Antibody variants against a bacterial VOC family protein

Target, a bacterial VOC family protein: MAVLNPYLNFQDNCMEAFDFYKSVFGGEFAMLMRFSEMPPEHPCDPSEKDKIMHVALPIGQSVLMGSDSPKEMDKVQTGNNFSISISTDSNGQADEYFKGLSQGGTVIMPMGDAFWGSYFGMCRDKFGVNWMISHDKRSA

Starting antibody Fv, with each chain numbered sequentially: VH: QVQLQESGAGLVKPSETLSLTCGVAGGSISGYWWSWIRQPPGKGLEWIGEIRSAEATHYNPSLKSRVTISVDTSKSQFSLKLSSVTAADTAVYYCARLDVIENTAWILAYWGQGTLVTVSS VL: DIQMTQSPSILSASVGDRVTITCRASQSISRNLAWYQQKPGKAPTLVIYDASKLQSGVPSRFSGTESGTEFTLTISSLQPDDFATYYCQQYYQAHLTFGQGTKLEIK

Here is the predicted structure of the unmutated complex.
């Protein structure tokens, strides 16, 4: 069965971002690799050796992943054409995730009861990532 | 204009439970995070914890084992219980509302007047 | 936890002086910092949020700046009403933490 896992790109602050996500979602990193840990046939610029080549944070059945972009890649830009949607186990978990993710960012839509029957909110976090947080009242 | 007022016993014996209530007037209790903060005499502010619902709370890790915060929406009140108190728990206790200002800043915008609780035999 | 370290602990100054109070975070908190003023026997009141934005009703002699993990509160010309204790507070994490405070006293 295929699984969809979000992959986030950062210019140079991936570690800070994933420490933040760990503080919100809990758990431990399943993978954390810096550019200095790449094989010798793939040398890195010395100024980039502490940048994150790959990090993975399991969240339920999915994995939130990310990396810092090397200098030779295009400059990272944030956008508003997608959001990461999280389905939570309760209204309380939704409230905790929403508050955590909104810290230092922007509240787009406060948590509340939506007309389609979910408890729902929208925010943009301090790293420019857009989130939708929901709980379906009929979830068991 | 929301107004907050702390109430409860001003004197608590060592090893007993400190219990305070914050009454909320002039605004809704639902839809906000509500905080308790304390300040020992002559010292700085210490955040105790916060509540939005029975299922949404955060506590200061150093106090978490002894703290319970609860909310009663029908009475427009939230409360603090701190168990097994010692003289180190003597402080002015404040309740406060956490607001989002300009959709970005999470600020303790409205505070109660504070109430002194002394832990003494 | 993010620790906030204020300096100085006590600052003596005269009416009309320019003063600065410093708050240093134990890690990056971006601009997620507030300054509160507390007078004796009163609850704290908000002065600055987002490191540099002035709360409504606060005199323009108050200002805030940031550089890395260091934040400053500046009062450009002290007034009698400004003698109080000042606290910084981070909201980068849900677990809010305060600096230990700076008492601003009349010289």
């Amino acid at each position: 069965m295929a699984v969809l896992n979000p992959y986030l790109n950062f210019q140079d602050n991936c570690m800070e971002a994933f420490d933040f996500y760990k503080s919100v979602f809990g758990g431990e990193f399943a993978m954390l690799m810096r550019f200095s840990e790449m094989p010798p046939e793939h040398p890195c610029d010395p100024s980039e050796k502490d940048k994150i080549m790959h990090v993975a944070l399991p969240i339920g059945q999915s994995v939130l992943m990310g990396s810092d972009s090397p200098k030779e890649m295009d400059k990272v830009q944030t956008g508003n054409n997608f959001s990461i949607s999280i389905s939570t186990d309760s209204n309380g978990q939704a409230d905790e995730y929403f508050k955590g993710l909104s810290q230092g960012g922007t509240v787009i839509m406060p948590m509340g009861d939506a007309f389609w029957g979910s408890y729902f909110g929208m925010c943009r976090d301090k790293f420019g990532v857009n989130w939708m947080i929901s709980h379906d009242k009929r979830s068991a | 204009q929301v107004q907050l007022q702390e109430s409860g016993a001003g004197l608590v014996k060592p090893s007993e439970t400190l219990s305070l209530t914050c009454g909320v007037a002039g605004g809704s209790i639902s839809g906000y995070w509500w905080s308790w903060i304390r300040q020992p005499p002559g010292k700085g502010l210490e955040w105790i914890g916060e509540i939005r619902s029975a299922e949404a709370t955060h506590y200061n890790p150093s106090l978490k084992s002894r703290v319970t915060i609860s909310v009663d929406t029908s009475k427009s009140q939230f409360s603090l219980k701190l168990s097994s108190v010692t003289a180190a728990d003597t402080a002015v206790y404040y309740c406060a509302r956490l607001d989002v200002i300009e959709n970005t800043a999470w600020i303790l915008a409205y505070w109660g007047q504070g109430t002194l609780v002394t832990v003494s035999s | 936890d993010i620790q906030m370290t204020q300096s100085p602990s006590i600052l003596s100054a005269s009416v009309g002086d320019r003063v600065t109070i410093t708050c240093r975070a134990s890690q990056s908190i971006s601009r997620n910092l507030a300054w509160y003023q507390q007078k004796p026997g009163k609850a704290p009141t908000l002065v600055i949020y987002d490191a540099s934005k002035l709360q409504s009703g606060v005199p323009s002699r108050f200002s805030g700046t940031e550089s890395g993990t260091e934040f400053t509160l500046t009062i450009s010309s002290l007034q009698p009403d400004d003698f109080a204790t000042y606290y910084c507070q981070q909201y980068y994490q849900a677990h809010l933490t305060f600096g230990q405070g700076t008492k601003l006293e009349i010289k």

All structures and binding effects described here are computed predictions, not laboratory measurements.

The first round makes the swap light A94→L in CDR-L3, where alanine only grazes target K99 and Q103. The variant is predicted to bind far more tightly and becomes the working design. Leucine rests against target K99, G100 and Q103, and heavy H58 now meets target K99 too. The larger side chain probably fills space along the helix, where glycine leaves room and lysine and glutamine offer nonpolar stems.

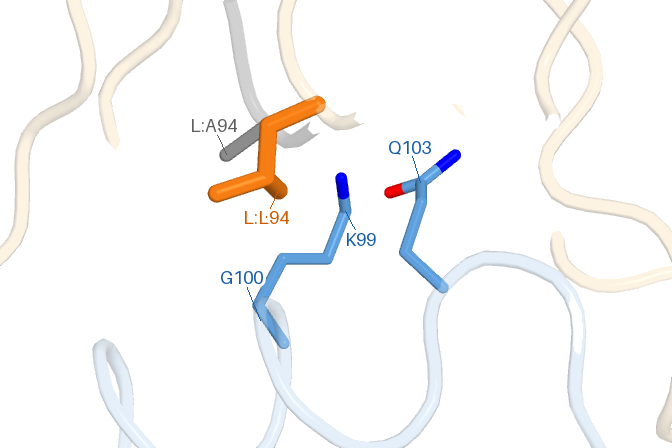
Light A94→L beside target K99, G100 and Q103, with the old side chain gray, the new one orange and the target's residues blue. Here and below, any dashes link polar atoms that lie close in one sampled model; the text counts only contacts that most of the models share.

Next comes heavy A56→P in CDR-H2, replacing an alanine in faint contact with target G92, D95 and E96. The result is a large predicted loss, and alanine stays. No reliable bound structure emerges. Proline restricts the backbone and removes its amide hydrogen, so it may distort the loop.

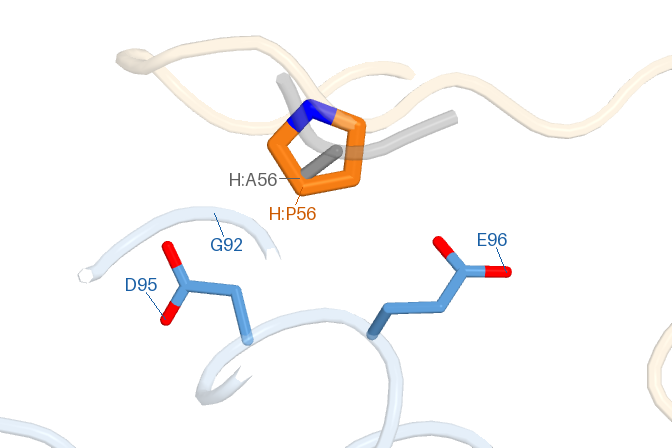
Heavy A56→P near target G92, D95 and E96.

Round three tries heavy E55→L, at a glutamate that skims target S90, G92, Q93 and E96. Predicted binding is about the same, so the swap is not kept. Leucine only brushes target G92 and E96, while heavy W106 gains contacts with target F98 and S102. The swapped position seems too peripheral for the choice between charged and nonpolar to matter much.

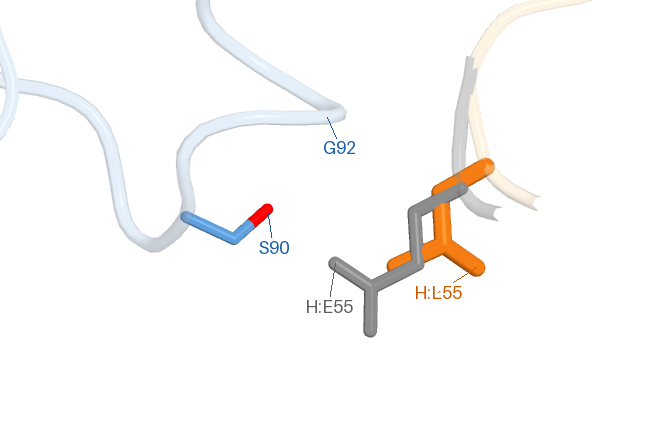
Heavy E55→L near target S90 and G92.

Round four combines heavy E50→D / light N32→L. The glutamate forms a salt bridge with target K99, and the asparagine lightly touches target G104. This pair is predicted to bind more weakly and is set aside. Aspartate keeps the bridge, and leucine lies against target G104 and K126. Heavy T104 and A105 gain contacts around target S102 and G104, but heavy N103 loses its backbone hydrogen bond to target V107. A shift in CDR-H3 may outweigh the added contacts, though neither swap can be blamed alone.

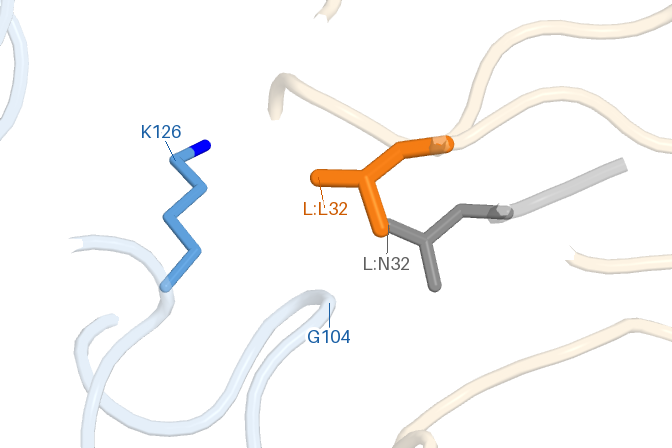
Light N32→L with target G104 and K126.

In round five, heavy W33→Y changes a CDR-H1 tryptophan that rests on target D95 and K99. Predicted binding falls sharply, and tryptophan is retained. The variant cannot be placed on the target with confidence. Tyrosine is also aromatic, but its single ring may cover too little of the helix.

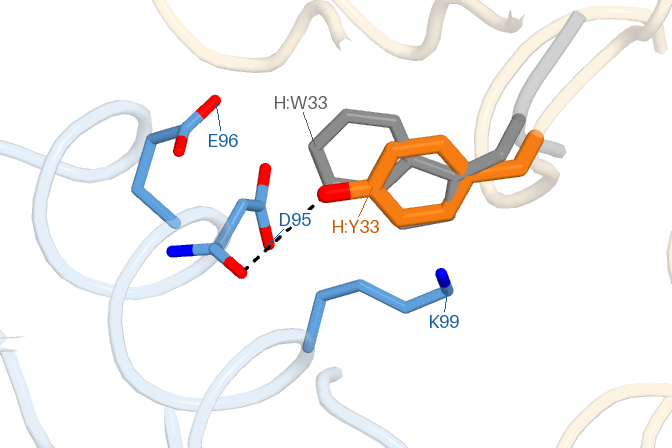
Heavy W33→Y beside target D95, E96 and K99.

Round six makes heavy H58→K / heavy T104→Q. The histidine leans on target K99, while the threonine just reaches target G105 and T106. A large predicted loss follows, leaving the working design unchanged. There is no dependable model of the complex. A new positive charge near target K99 could be repelled, but the two effects cannot be separated.

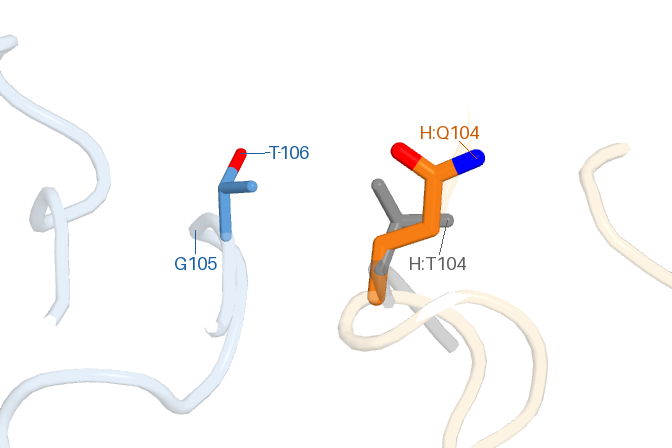
Heavy T104→Q near target G105 and T106, with the variant overlaid on the earlier design's pose.

Heavy W106→N, in round seven, replaces a CDR-H3 tryptophan lying across target K99, Q103 and V107. The variant is predicted to bind far more weakly and is dropped. Its placement is uncertain, but a small polar amide probably cannot replace a broad ring spanning the target's helix and neighboring strand.

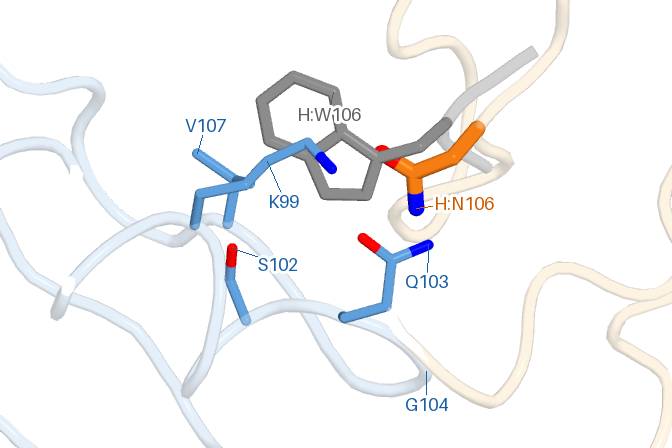
Heavy W106→N, laid onto the earlier design's pose, among target K99, S102, Q103, G104 and V107.

Round eight tests heavy N103→Y, at a CDR-H3 residue whose backbone hydrogen-bonds to that of target V107. The predicted loss is large, so the swap is discarded. Yet the backbone bond survives, and heavy R52 adds a hydrogen bond to the backbone of target M111. These contacts do not explain the loss.

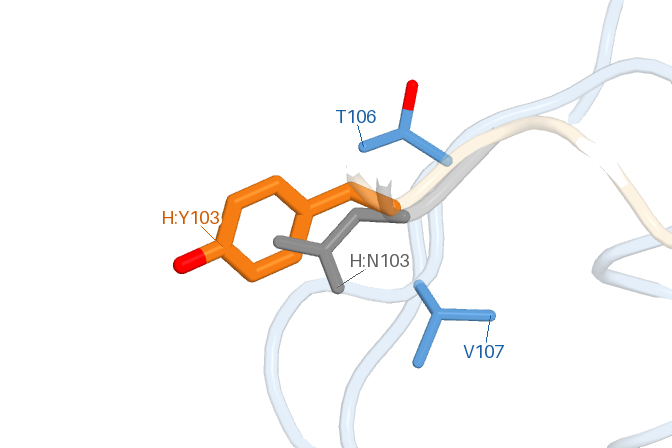
Heavy N103→Y beside target T106 and V107.

Round nine pairs heavy N103→Q / light Q93→D. The asparagine holds that backbone bond to target V107, and the light-chain glutamine makes only glancing contact with target Q103 and K126. Together the swaps bring a predicted gain, and both enter the working design. Heavy Q103 keeps the bond, adds another to the backbone of target V107, and sits against target T106. Light D93 forms a salt bridge with target K126. Glutamine's longer reach, the new charge pair or both could be responsible.

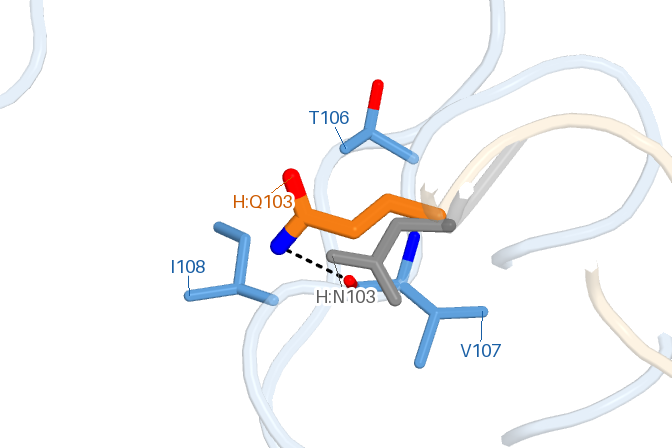
Heavy N103→Q along target T106, V107 and I108.

In round ten, the swaps are heavy W106→Y / light D93→S. The tryptophan covers target K99, Q103 and V107, and the aspartate pairs with target K126. Predicted binding holds roughly level, and neither swap is adopted. Tyrosine lies against target K99, S102 and Q103 and hydrogen-bonds to that serine, while light S93 gives up the salt bridge. Heavy A56 and H58 gain contacts with target E96, as does heavy Q103 with target V107. An aromatic ring seems able to serve where asparagine could not, although gains and losses may be cancelling.

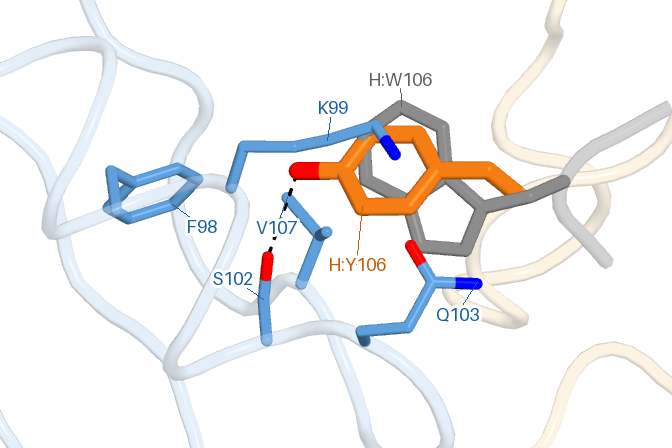
Heavy W106→Y among target F98, K99, S102, Q103 and V107.

Round eleven introduces heavy W33→N / heavy T57→R. The tryptophan sits on target D95 and K99, and the threonine's backbone hydrogen-bonds to target E96. The pair is predicted to bind much more weakly and is not carried forward. No trustworthy bound arrangement is found. Given round five, losing the tryptophan could be enough, though arginine may contribute.

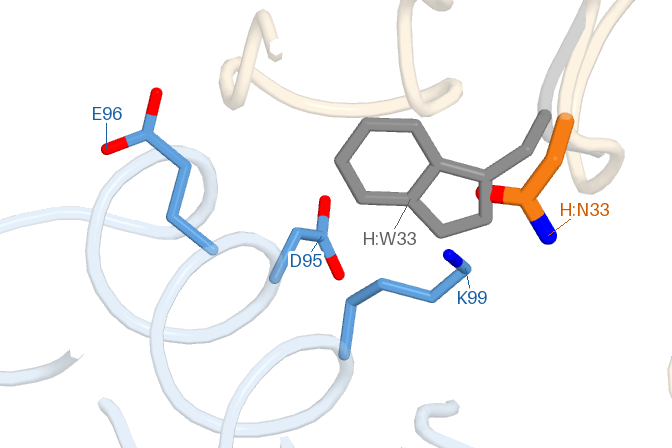
Heavy W33→N near target D95, E96 and K99, superimposed on the earlier design's pose.

Round twelve tries heavy W33→P / light L94→G, replacing the same tryptophan and the leucine that covers target K99, G100 and Q103. The outcome is a large predicted loss, and the working design stands. The new contacts cannot be read reliably. Both swaps remove bulk around target K99, which probably strips packing from the helix, and either could also alter its loop's shape.

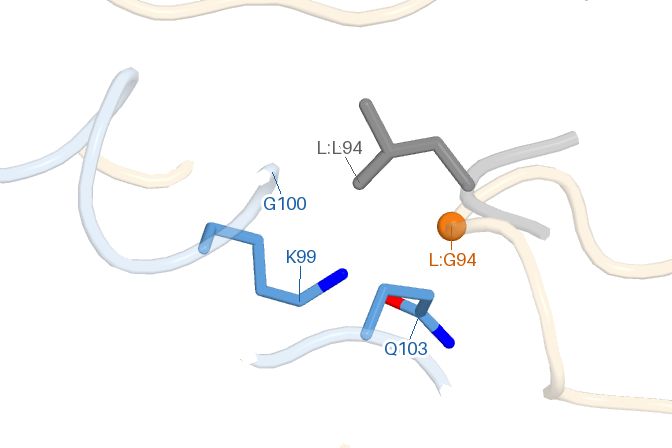
Light L94→G near target K99, G100 and Q103, overlaid on the earlier design's pose.

Round thirteen makes heavy L98→E in CDR-H3, where leucine scarcely reaches target K99. This variant is predicted to bind more tightly and becomes the working design. Glutamate forms a salt bridge with target K99, joining the one from heavy E50. Heavy H58 gains a hydrogen bond to target E96, and heavy Q103 shifts its packing from target T106 to V107. An acid likely suits the lysine's charged tip better than leucine does.

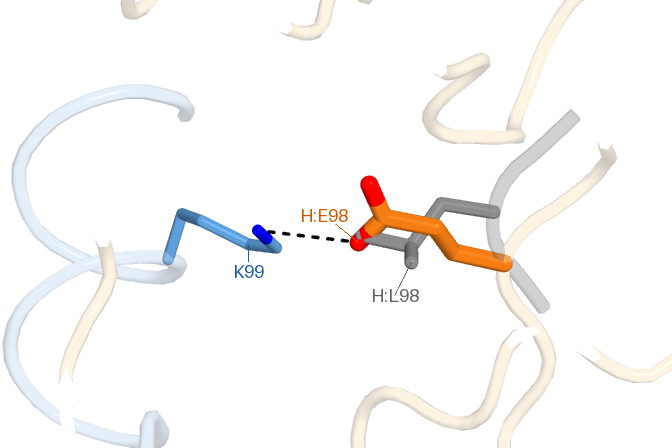
Heavy L98→E beside target K99.

In round fourteen, light D93→N changes the aspartate that bridges to target K126. Predicted binding is essentially unchanged, and aspartate stays. Asparagine hydrogen-bonds to the same lysine, suggesting that a neutral polar partner serves about as well as a charged one here.

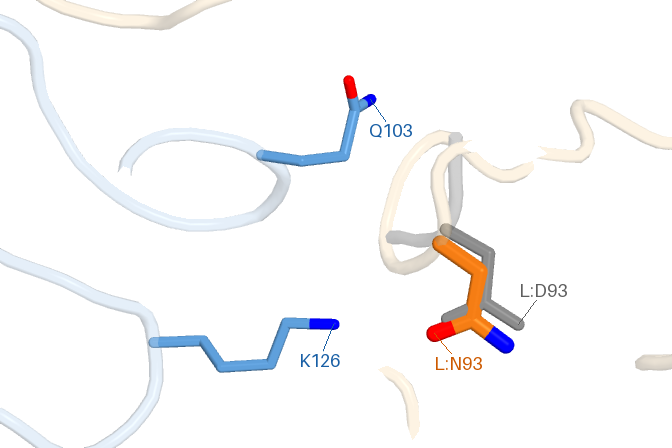
Light D93→N with target Q103 and K126.

The best design overall is that of round thirteen, which carries heavy L98→E / heavy N103→Q / light Q93→D / light A94→L and is predicted to bind far more tightly than the start. Its interface is modelled with confidence.

Its sequence: VH: QVQLQESGAGLVKPSETLSLTCGVAGGSISGYWWSWIRQPPGKGLEWIGEIRSAEATHYNPSLKSRVTISVDTSKSQFSLKLSSVTAADTAVYYCAREDVIEQTAWILAYWGQGTLVTVSS VL: DIQMTQSPSILSASVGDRVTITCRASQSISRNLAWYQQKPGKAPTLVIYDASKLQSGVPSRFSGTESGTEFTLTISSLQPDDFATYYCQQYYDLHLTFGQGTKLEIK

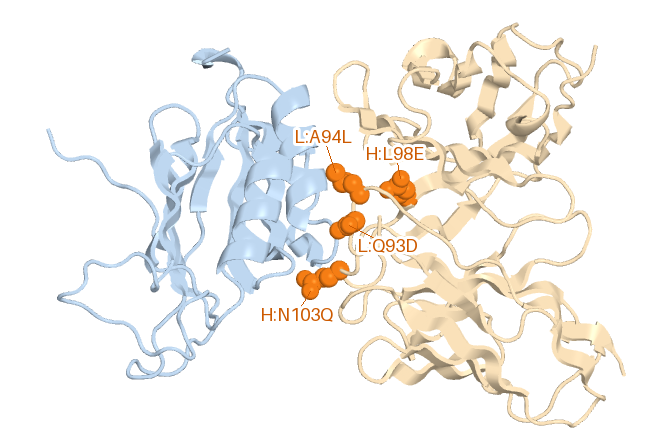
The whole final complex, with the target pale blue, the binder pale orange and the side chains that differ from the start as orange spheres.

The predictions favor a binder that surrounds target K99 and its helix with both packing and negative charge. That means tryptophan at heavy 33, leucine at light 94, an aromatic ring at heavy 106, and glutamates at heavy 50 and 98. Along the same helix, heavy R52 pairs with target D95, while heavy T57 and H58 hydrogen-bond to target E96.

Beyond the helix, the favored designs keep a backbone bond from heavy 103 to target V107, with glutamine there in the best one. Light N32, Y91 and Y92 hold the target's loops at Q103, G104 and K126. Light 93 accepts either aspartate or asparagine, and heavy 55 either glutamate or leucine.

The predictions argue against shrinking heavy W33, placing a small polar residue at heavy 106, and introducing proline at heavy 56 or tyrosine at heavy 103. Added positive charge near target K99 and changes that pull CDR-H3 from target V107 also look unfavorable, though that evidence comes only from paired swaps.